# Exploring a minibinder, side chain by side chain

Our target is a cysteine-rich secretory protein family protein from Thalassovita.

Target sequence: MKILRKSALVSAAAALLLSACVSSEPAQYQSTSNSRQASNGDLHQSLNAERAARGLGSVRADATLARAAAAHARDMAQKNYFSHYEPDGGTPVTRVNEAGGCRASVSENIAMKWNDDMKVFWAWMGSPGHYKNMMGKKYTRYGMGEYGGYYVMVLAGPCV

Starting binder: RRRFRRLLRRLRRLLRRRDGDDDDAVDAAAADDDGDGRLYLPVVPEDDNTPVVFAVNTLDEGLALYDVAQAEGFEAGLIAVN

Co-folded model of the target and the binder:
């Protein structure tokens, strides 16, 4: 019976398969930048303070919009592009849908090469088109996401 | 801040070759909308959190100006509007 002597070969083969599974990670375009600010809450307070100063309703942080924003930030970083539109045709609206969101009016601000969400926020406030998105009267919710120095803010109105 | 003003003059010169004469840094954000192609480079002074914002025509142009700002030790980044 020579079957028992082959146990070491099976163990060696299993170890090789485990090594192969680990090597599938797409790390070649991973940025080393960290979002130290994403969990702070200062951006939430600043956004609503600026809206209140202008007589606008507050916007609430929404987990579904945050997932959509984070997914887009990751996609841009991993695929090395900078656009509201994905190479495969994805849009801010389709990303909200894919994250499980309702139909709503949607706008989006994006940024890259940053490492501080408060600096991104004030940069957007200093840009007329981005400012207009954040100060939109119709919006009641927002989500913020970061990956690899890419930042995305999604603003949305009520579900229709 | 003399170093920051020197950087702004350098960036304005680089953009002037594209757009002609421009004497006012605060004008940079008054761009029209060409859809998904509108790009800006905010540059943050070392001792002030209020950025000066430059409009750029392409991502490559924005990254080149970003590299100049970074080489001078100033924080900058890219933003896009749709």
């Amino acid at each position: 019976m020579k079957i028992l002597r082959k146990s070491a070969l099976v163990s060696a083969a299993a170890a090789l398969l485990l090594s192969a599974c680990v090597s599938s990670e797409p790390a070649q375009y991973q940025s080393t930048s960290n979002s130290r600010q994403a969990s702070n809450g200062d951006l939430h307070q600043s956004l609503n303070a600026e809206r209140a100063a202008r007589g606008l309703g507050s916007v609430r942080a929404d987990a579904t919009l945050a997932r959509a924003a984070a997914a887009h930030a990751r996609d841009m970083a991993q695929k090395n592009y900078f656009s509201h539109y994905e190479p495969d045709g994805g849009t801010p609206v389709t990303r909200v849908n894919e994250a499980g969101g309702c139909r709503a009016s949607v706008s989006e601000n994006i940024a890259m090469k940053w490492n501080d969400d408060m600096k991104v926020f004030w940069a957007w406030m200093g840009s007329p088109g981005h400012y207009k998105n954040m100060m939109g009267k119709k919006y009641t919710r927002y989500g913020m996401g970061e990956y690899g120095g890419y930042y995305v803010m999604v603003l949305a109105g009520p579900c229709v | 801040r003399r170093r920051f003003r020197r950087l702004l003059r350098r960036l304005r010169r680089l953009l002037r070759r594209r757009d002609g004469d421009d004497d006012d840094a605060v004008d940079a954000a008054a761009a029209d909308d060409d859809g998904d192609g509108r790009l800006y480079l905010p540059v943050v002074p070392e001792d002030d959190n209020t950025p000066v914002v430059f409009a750029v025509n392409t991502l490559d142009e924005g990254l080149a100006l970003y590299d100049v700002a970074q080489a001078e030790g100033f924080e900058a980044g890219l933003i896009a509007v749709n």

Every structure and every effect on binding here is computed rather than measured.

## 1. D36E and L78N

With D36E and L78N, the binder is predicted to grip the target far worse than the starting design, our baseline. In that design, loop residue D36 hydrogen-bonds to target S83. L78, in strand 3, rests against target M112 and makes backbone hydrogen bonds to M112 and W114. The variant has no reliable placement on the target. Losing leucine's hydrophobic contact may matter, but we cannot separate the two replacements.

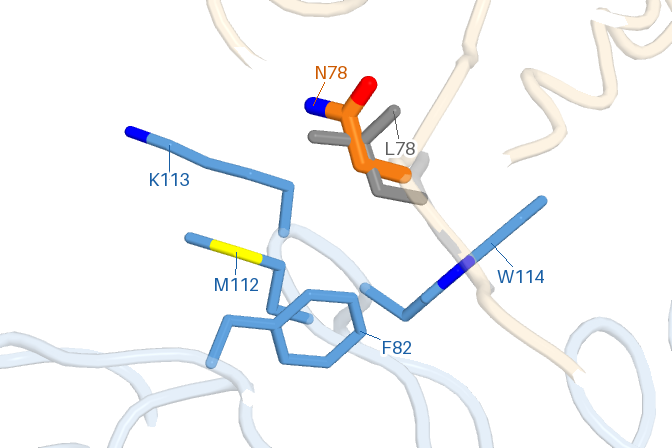
L78N is overlaid on the earlier pose near target F82, M112, K113 and W114, with the old side chain gray, the new one orange and target residues blue. These views use one predicted model apiece and draw its polar contacts as dashes; the discussion ignores those that don't recur across predictions.

## 2. G77F

In the modelled complex, G77F strongly reduces affinity. This loop glycine only grazes target M112, K113 and W114, and with phenylalanine no convincing binding arrangement emerges. Perhaps the ring lacks room, or the loop needs glycine's backbone freedom.

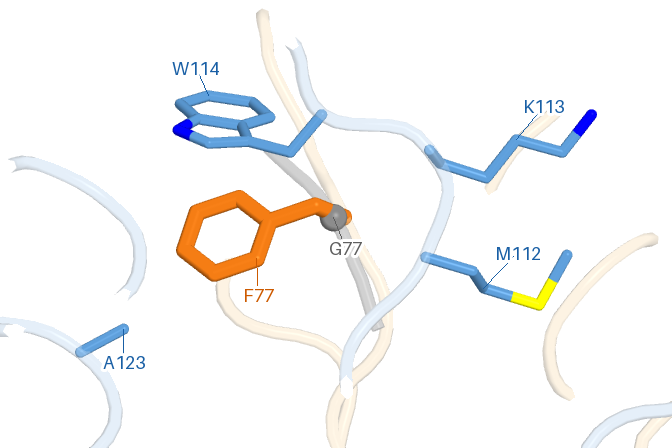
G77F is shown with target M112, K113, W114 and A123.

## 3. A76L

Evaluating A76L suggests much poorer binding. The loop alanine sits at the fringe of target K113 and W114, while the leucine variant cannot be placed with confidence. Such faint contacts do not explain so large a loss.

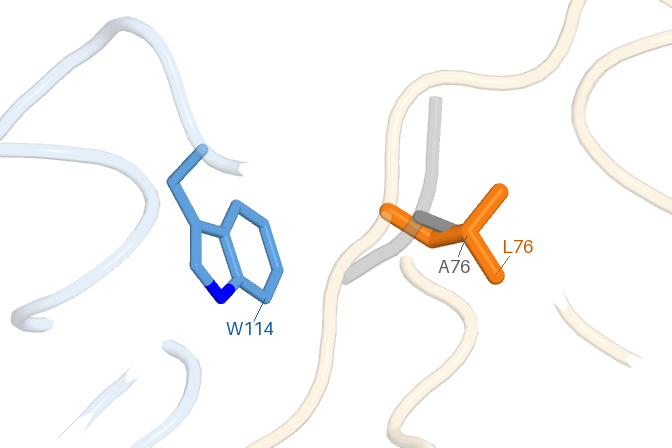
A76L appears beside target W114.

## 4. G37N

Compared with the baseline, the binder carrying G37N shows a predicted gain in affinity. Glycine at this strand 1 position makes no lasting contact. Asparagine lies against target S83 and H84 and hydrogen-bonds to the H84 backbone. Binder D36 gives up its bond to target S83, but the new contacts apparently outweigh that. This becomes our baseline.

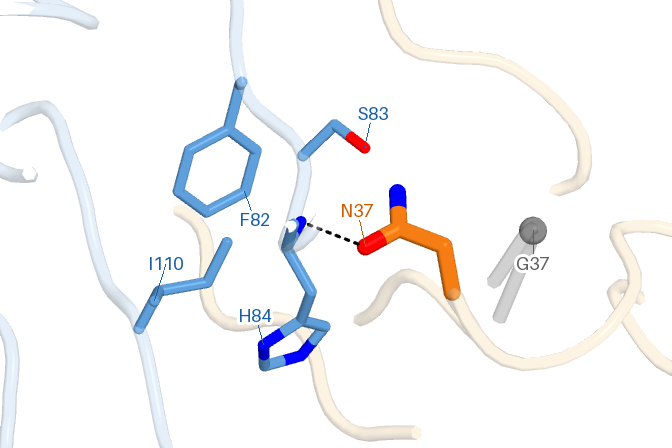
G37N is shown with target F82, S83, H84 and I110.

## 5. R1N and A80S

With R1N and A80S, we expect a better grip on the target. Binder position 1, in a loop, has no stable contact before or after. In strand 3, S80 keeps alanine's packing against target F82 and I110 and its backbone bonds to H84, I110 and H130, while the hydroxyl adds a bond to H84.

Nearby, binder N37 reaches target Y85, and binder N82 gains backbone bonds to target E108 and N133. The hydroxyl is a plausible contributor, though neither replacement is tested alone. We carry both forward.

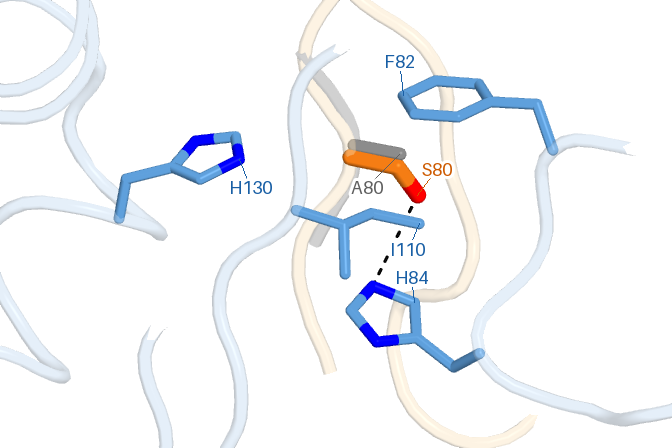
A80S sits among target F82, H84, I110 and H130.

## 6. P51H and A76M

Together, the loop replacements P51H and A76M sharply reduce computed affinity. Proline skims target W122, A123 and G126, whereas histidine settles against G126. Methionine, like alanine, hardly meets target K113 and W114. The binder shifts, and its I79 picks up target W114. Notice that added contact need not help; these contacts leave the loss unexplained.

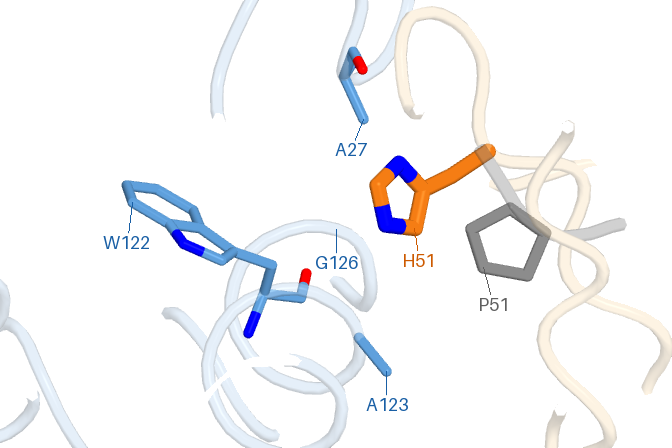
P51H is shown with target W122, A123 and G126.

## 7. N82G

The calculation for N82G suggests poorer binding. At the end of strand 3, N82 leans on target H84, hydrogen-bonds to Y85, and makes backbone bonds to H84, E108 and N133. Glycine retains only the backbone bond to H84. The binder moves, its N37 and S80 each lose an interaction with target H84, and its Y40 leaves target H130. Asparagine probably helps pin this end of the strand.

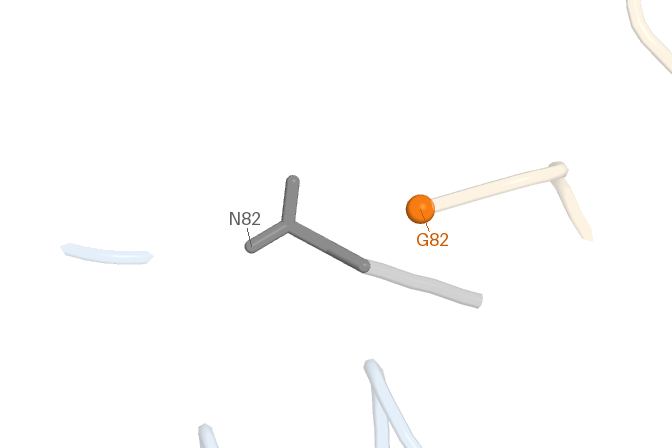
N82G is shown with the old binder overlaid on the new pose and no target residue near enough to draw.

## 8. S80T

Against the baseline, the binder carrying S80T shows a large predicted loss of affinity. Threonine preserves the packing and backbone bonds at this strand 3 position, but not the side-chain bond to target H84. Binder N37 also stops packing against target H84 and Y85, and binder N82 loses its bond to target N133. The extra methyl may crowd the site and misdirect the hydroxyl.

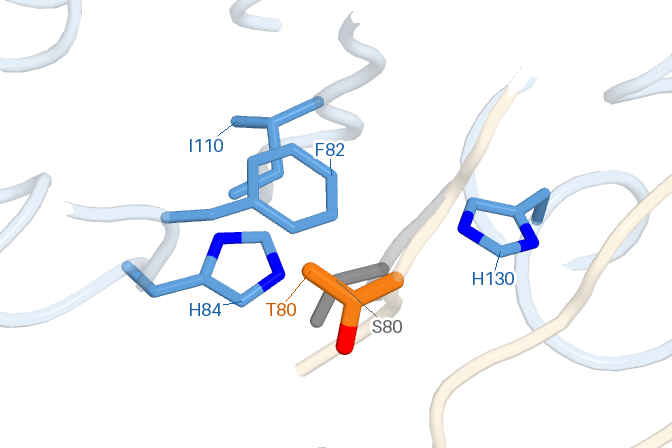
S80T appears among target F82, H84, I110 and H130.

## 9. N37P and P42Y

With N37P and P42Y, both in strand 1, the modelled grip is far weaker. Proline has no amide side chain, and N37's contacts with target S83, H84 and Y85 vanish. Y42 keeps the old packing against target W114 and A123 and adds a bond to the A123 backbone. However, the binder shifts, and its S80 loses both bonds to target H84. Disruption around H84 may explain the loss, though either replacement could cause it.

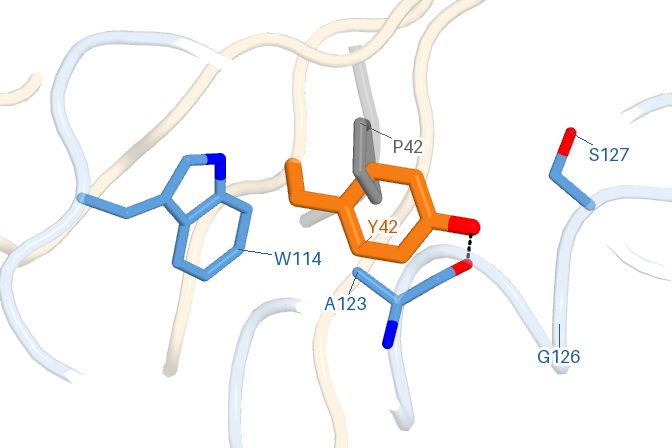
P42Y is shown with target W114, A123, G126 and S127.

## 10. Y66D

For the bound complex, Y66D is predicted to be strongly affinity-reducing. Y66, in helix 2, lies against target K113, and with aspartate the binder finds no dependable position. You might think a negative charge would suit lysine, but the ring's broad contact with lysine's hydrocarbon chain may matter more.

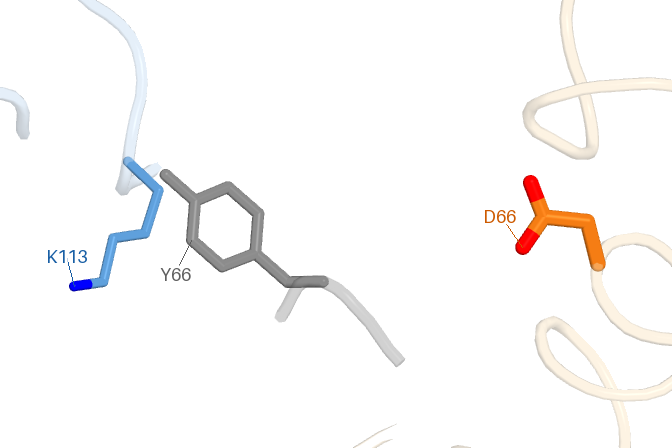
Y66D is overlaid on the earlier pose beside target K113.

## 11. Y66D and G77F

Evaluating Y66D with G77F suggests far poorer binding. In the baseline, binder Y66 meets target K113, and binder G77 brushes target M112 through W114. The variant's placement is too uncertain to assign contacts. Each replacement is unfavorable alone, and neither rescues the other.

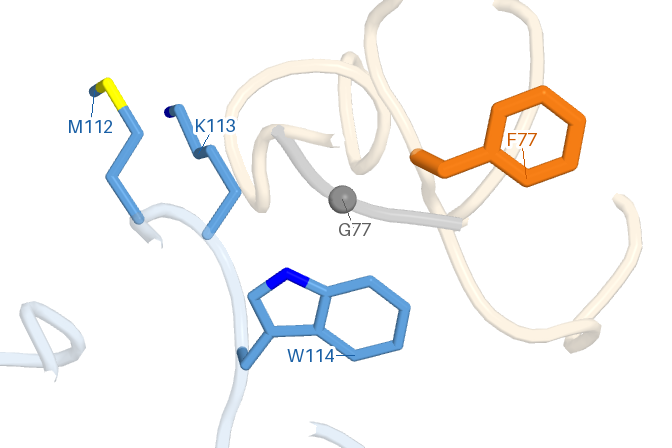
G77F is overlaid on the earlier pose near target M112, K113 and W114.

## 12. L39V and A76G

Relative to the baseline, the binder carrying L39V and A76G loses predicted affinity. Valine in strand 1 still touches target F82, and loop position 76 stays at the margin of target K113 and W114. Binder I79 gains contact with target W114, while binder E75 stops packing against target K119. Trimming these side chains may loosen the fit, but we cannot apportion the effect.

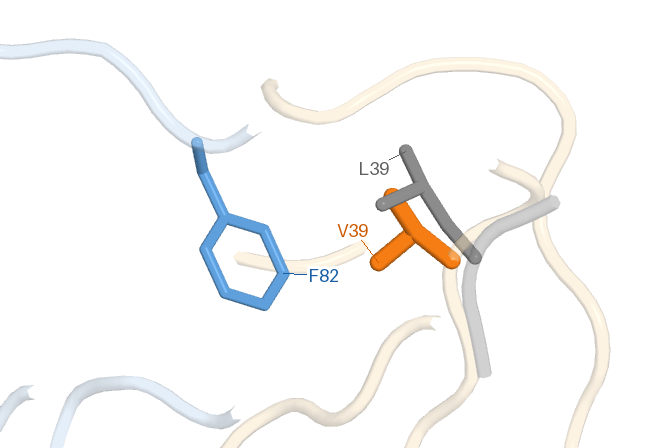
L39V appears beside target F82.

## 13. V81E

With V81E, the binder is expected to hold the target much less well. Glutamate keeps this strand 3 position against target G129 and H130 and adds a bond to the G129 backbone. Yet target H84 loses its bond to this residue's backbone, its packing with binder N37, and its bond to the binder's S80 hydroxyl. A long, charged side chain may seat the strand less well than compact valine.

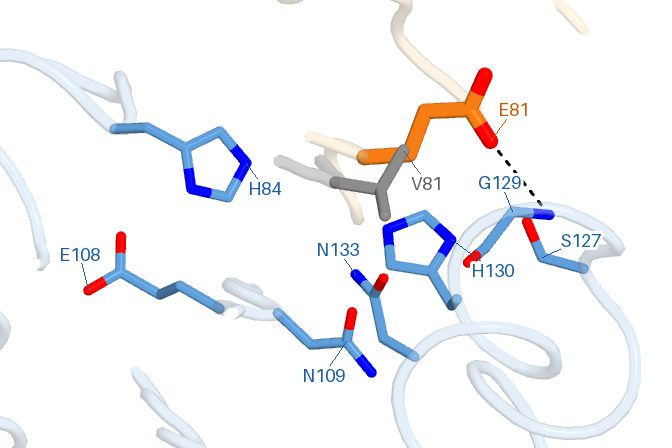
V81E is shown with target residues including H84, E108, G129 and H130.

## 14. S80N

In the computed complex, S80N greatly reduces affinity. As with threonine, the packing against target F82 and I110 and the backbone bonds survive, but the side-chain bond to target H84 does not. Binder N37 loses packing against target H84 and Y85, and binder N82 loses its bond to Y85. Again, the site seems to disfavor a polar side chain larger than serine.

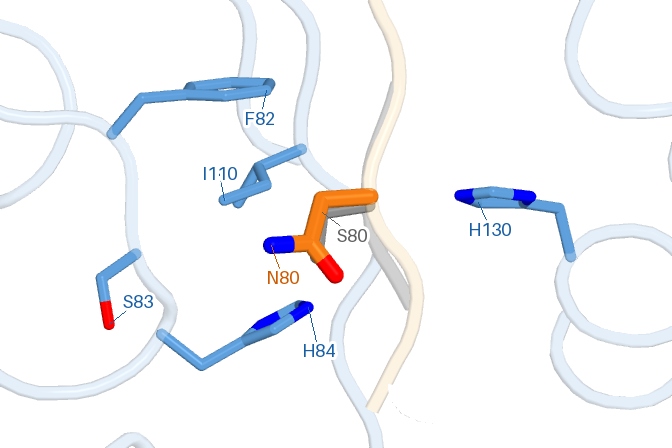
S80N sits among target F82, S83, H84, I110 and H130.

## 15. A76S and L78F

Modelling A76S with L78F suggests poorer binding. Serine in the loop remains as peripheral as alanine. In strand 3, phenylalanine keeps leucine's backbone bonds and packing against target F82 and M112, and also reaches K113. Meanwhile, binder L59 leaves target F82, and binder N37 and S80 each lose an interaction with target H84. The ring may nudge the interface apart, though serine could contribute.

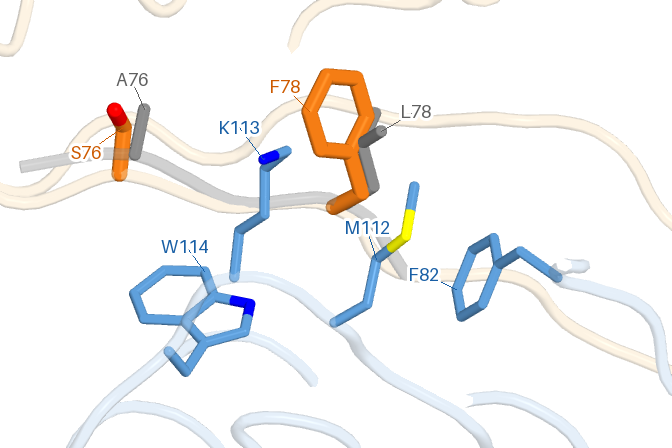
L78F and A76S are shown with target F82, M112, K113 and W114.

## 16. V44F

Compared with the baseline, the binder carrying V44F gains predicted affinity. In this baseline, the loop valine has no persistent contact. Phenylalanine reaches target W114, K119, W122 and A123, a largely hydrophobic patch that plausibly suits an aromatic ring. Binder N49, P51 and I79 also gain contact with target W122, G126 and A123, respectively. We keep this replacement.

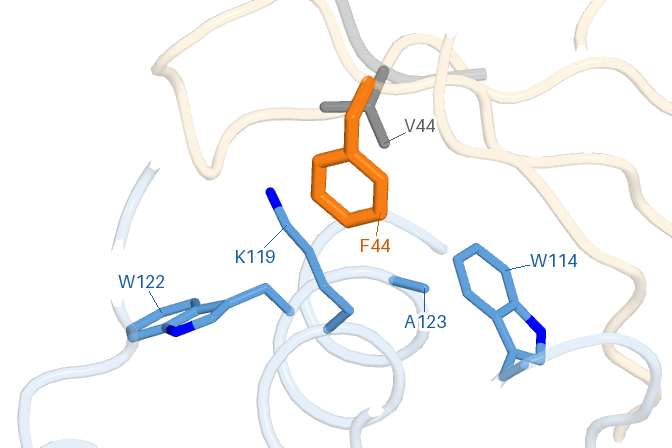
V44F appears with target W114, K119, W122 and A123.

## What the predictions favor

Our best design combines R1N, G37N, V44F and A80S, and is predicted to bind far better than the start.

Final binder: NRRFRRLLRRLRRLLRRRDGDDDDAVDAAAADDDGDNRLYLPVFPEDDNTPVVFAVNTLDEGLALYDVAQAEGFEAGLISVN

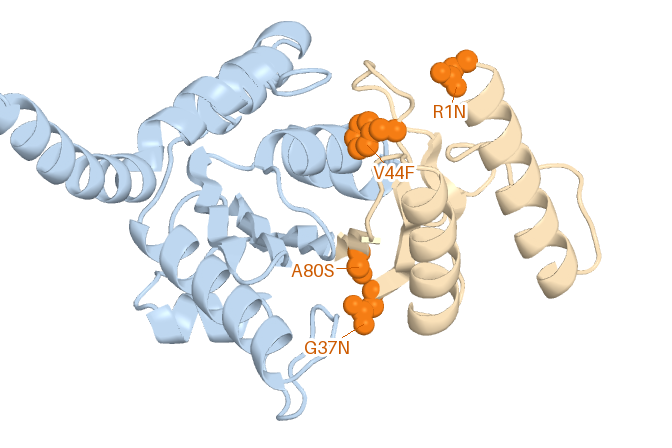
The whole final complex shows the target in pale blue, the binder in pale orange, and side chains changed from the start as orange spheres.

So what does this target want? The predictions favor a strand, binder residues 78 to 82, whose backbone pairs with target M112, I110 and E108. Along it, they favor hydrophobic L78, I79 and V81, a small hydroxyl at 80, and asparagine at 82. Another asparagine at binder position 37 engages target S83 through Y85, where weaker variants repeatedly lose contact.

Around that strand, they favor aromatic rings at binder position 44, against target W114 and W122, and at 66, against target K113. Binder L39 and L59 cover target F82, and the loop does best with its own A76 and G77.

The predictions argue against bulk at binder positions 76, 77 and 80, acidic side chains at 66 and 81, and glycine at 82. Above all, they favor adding contacts while keeping the hydrogen bonds around target H84 intact.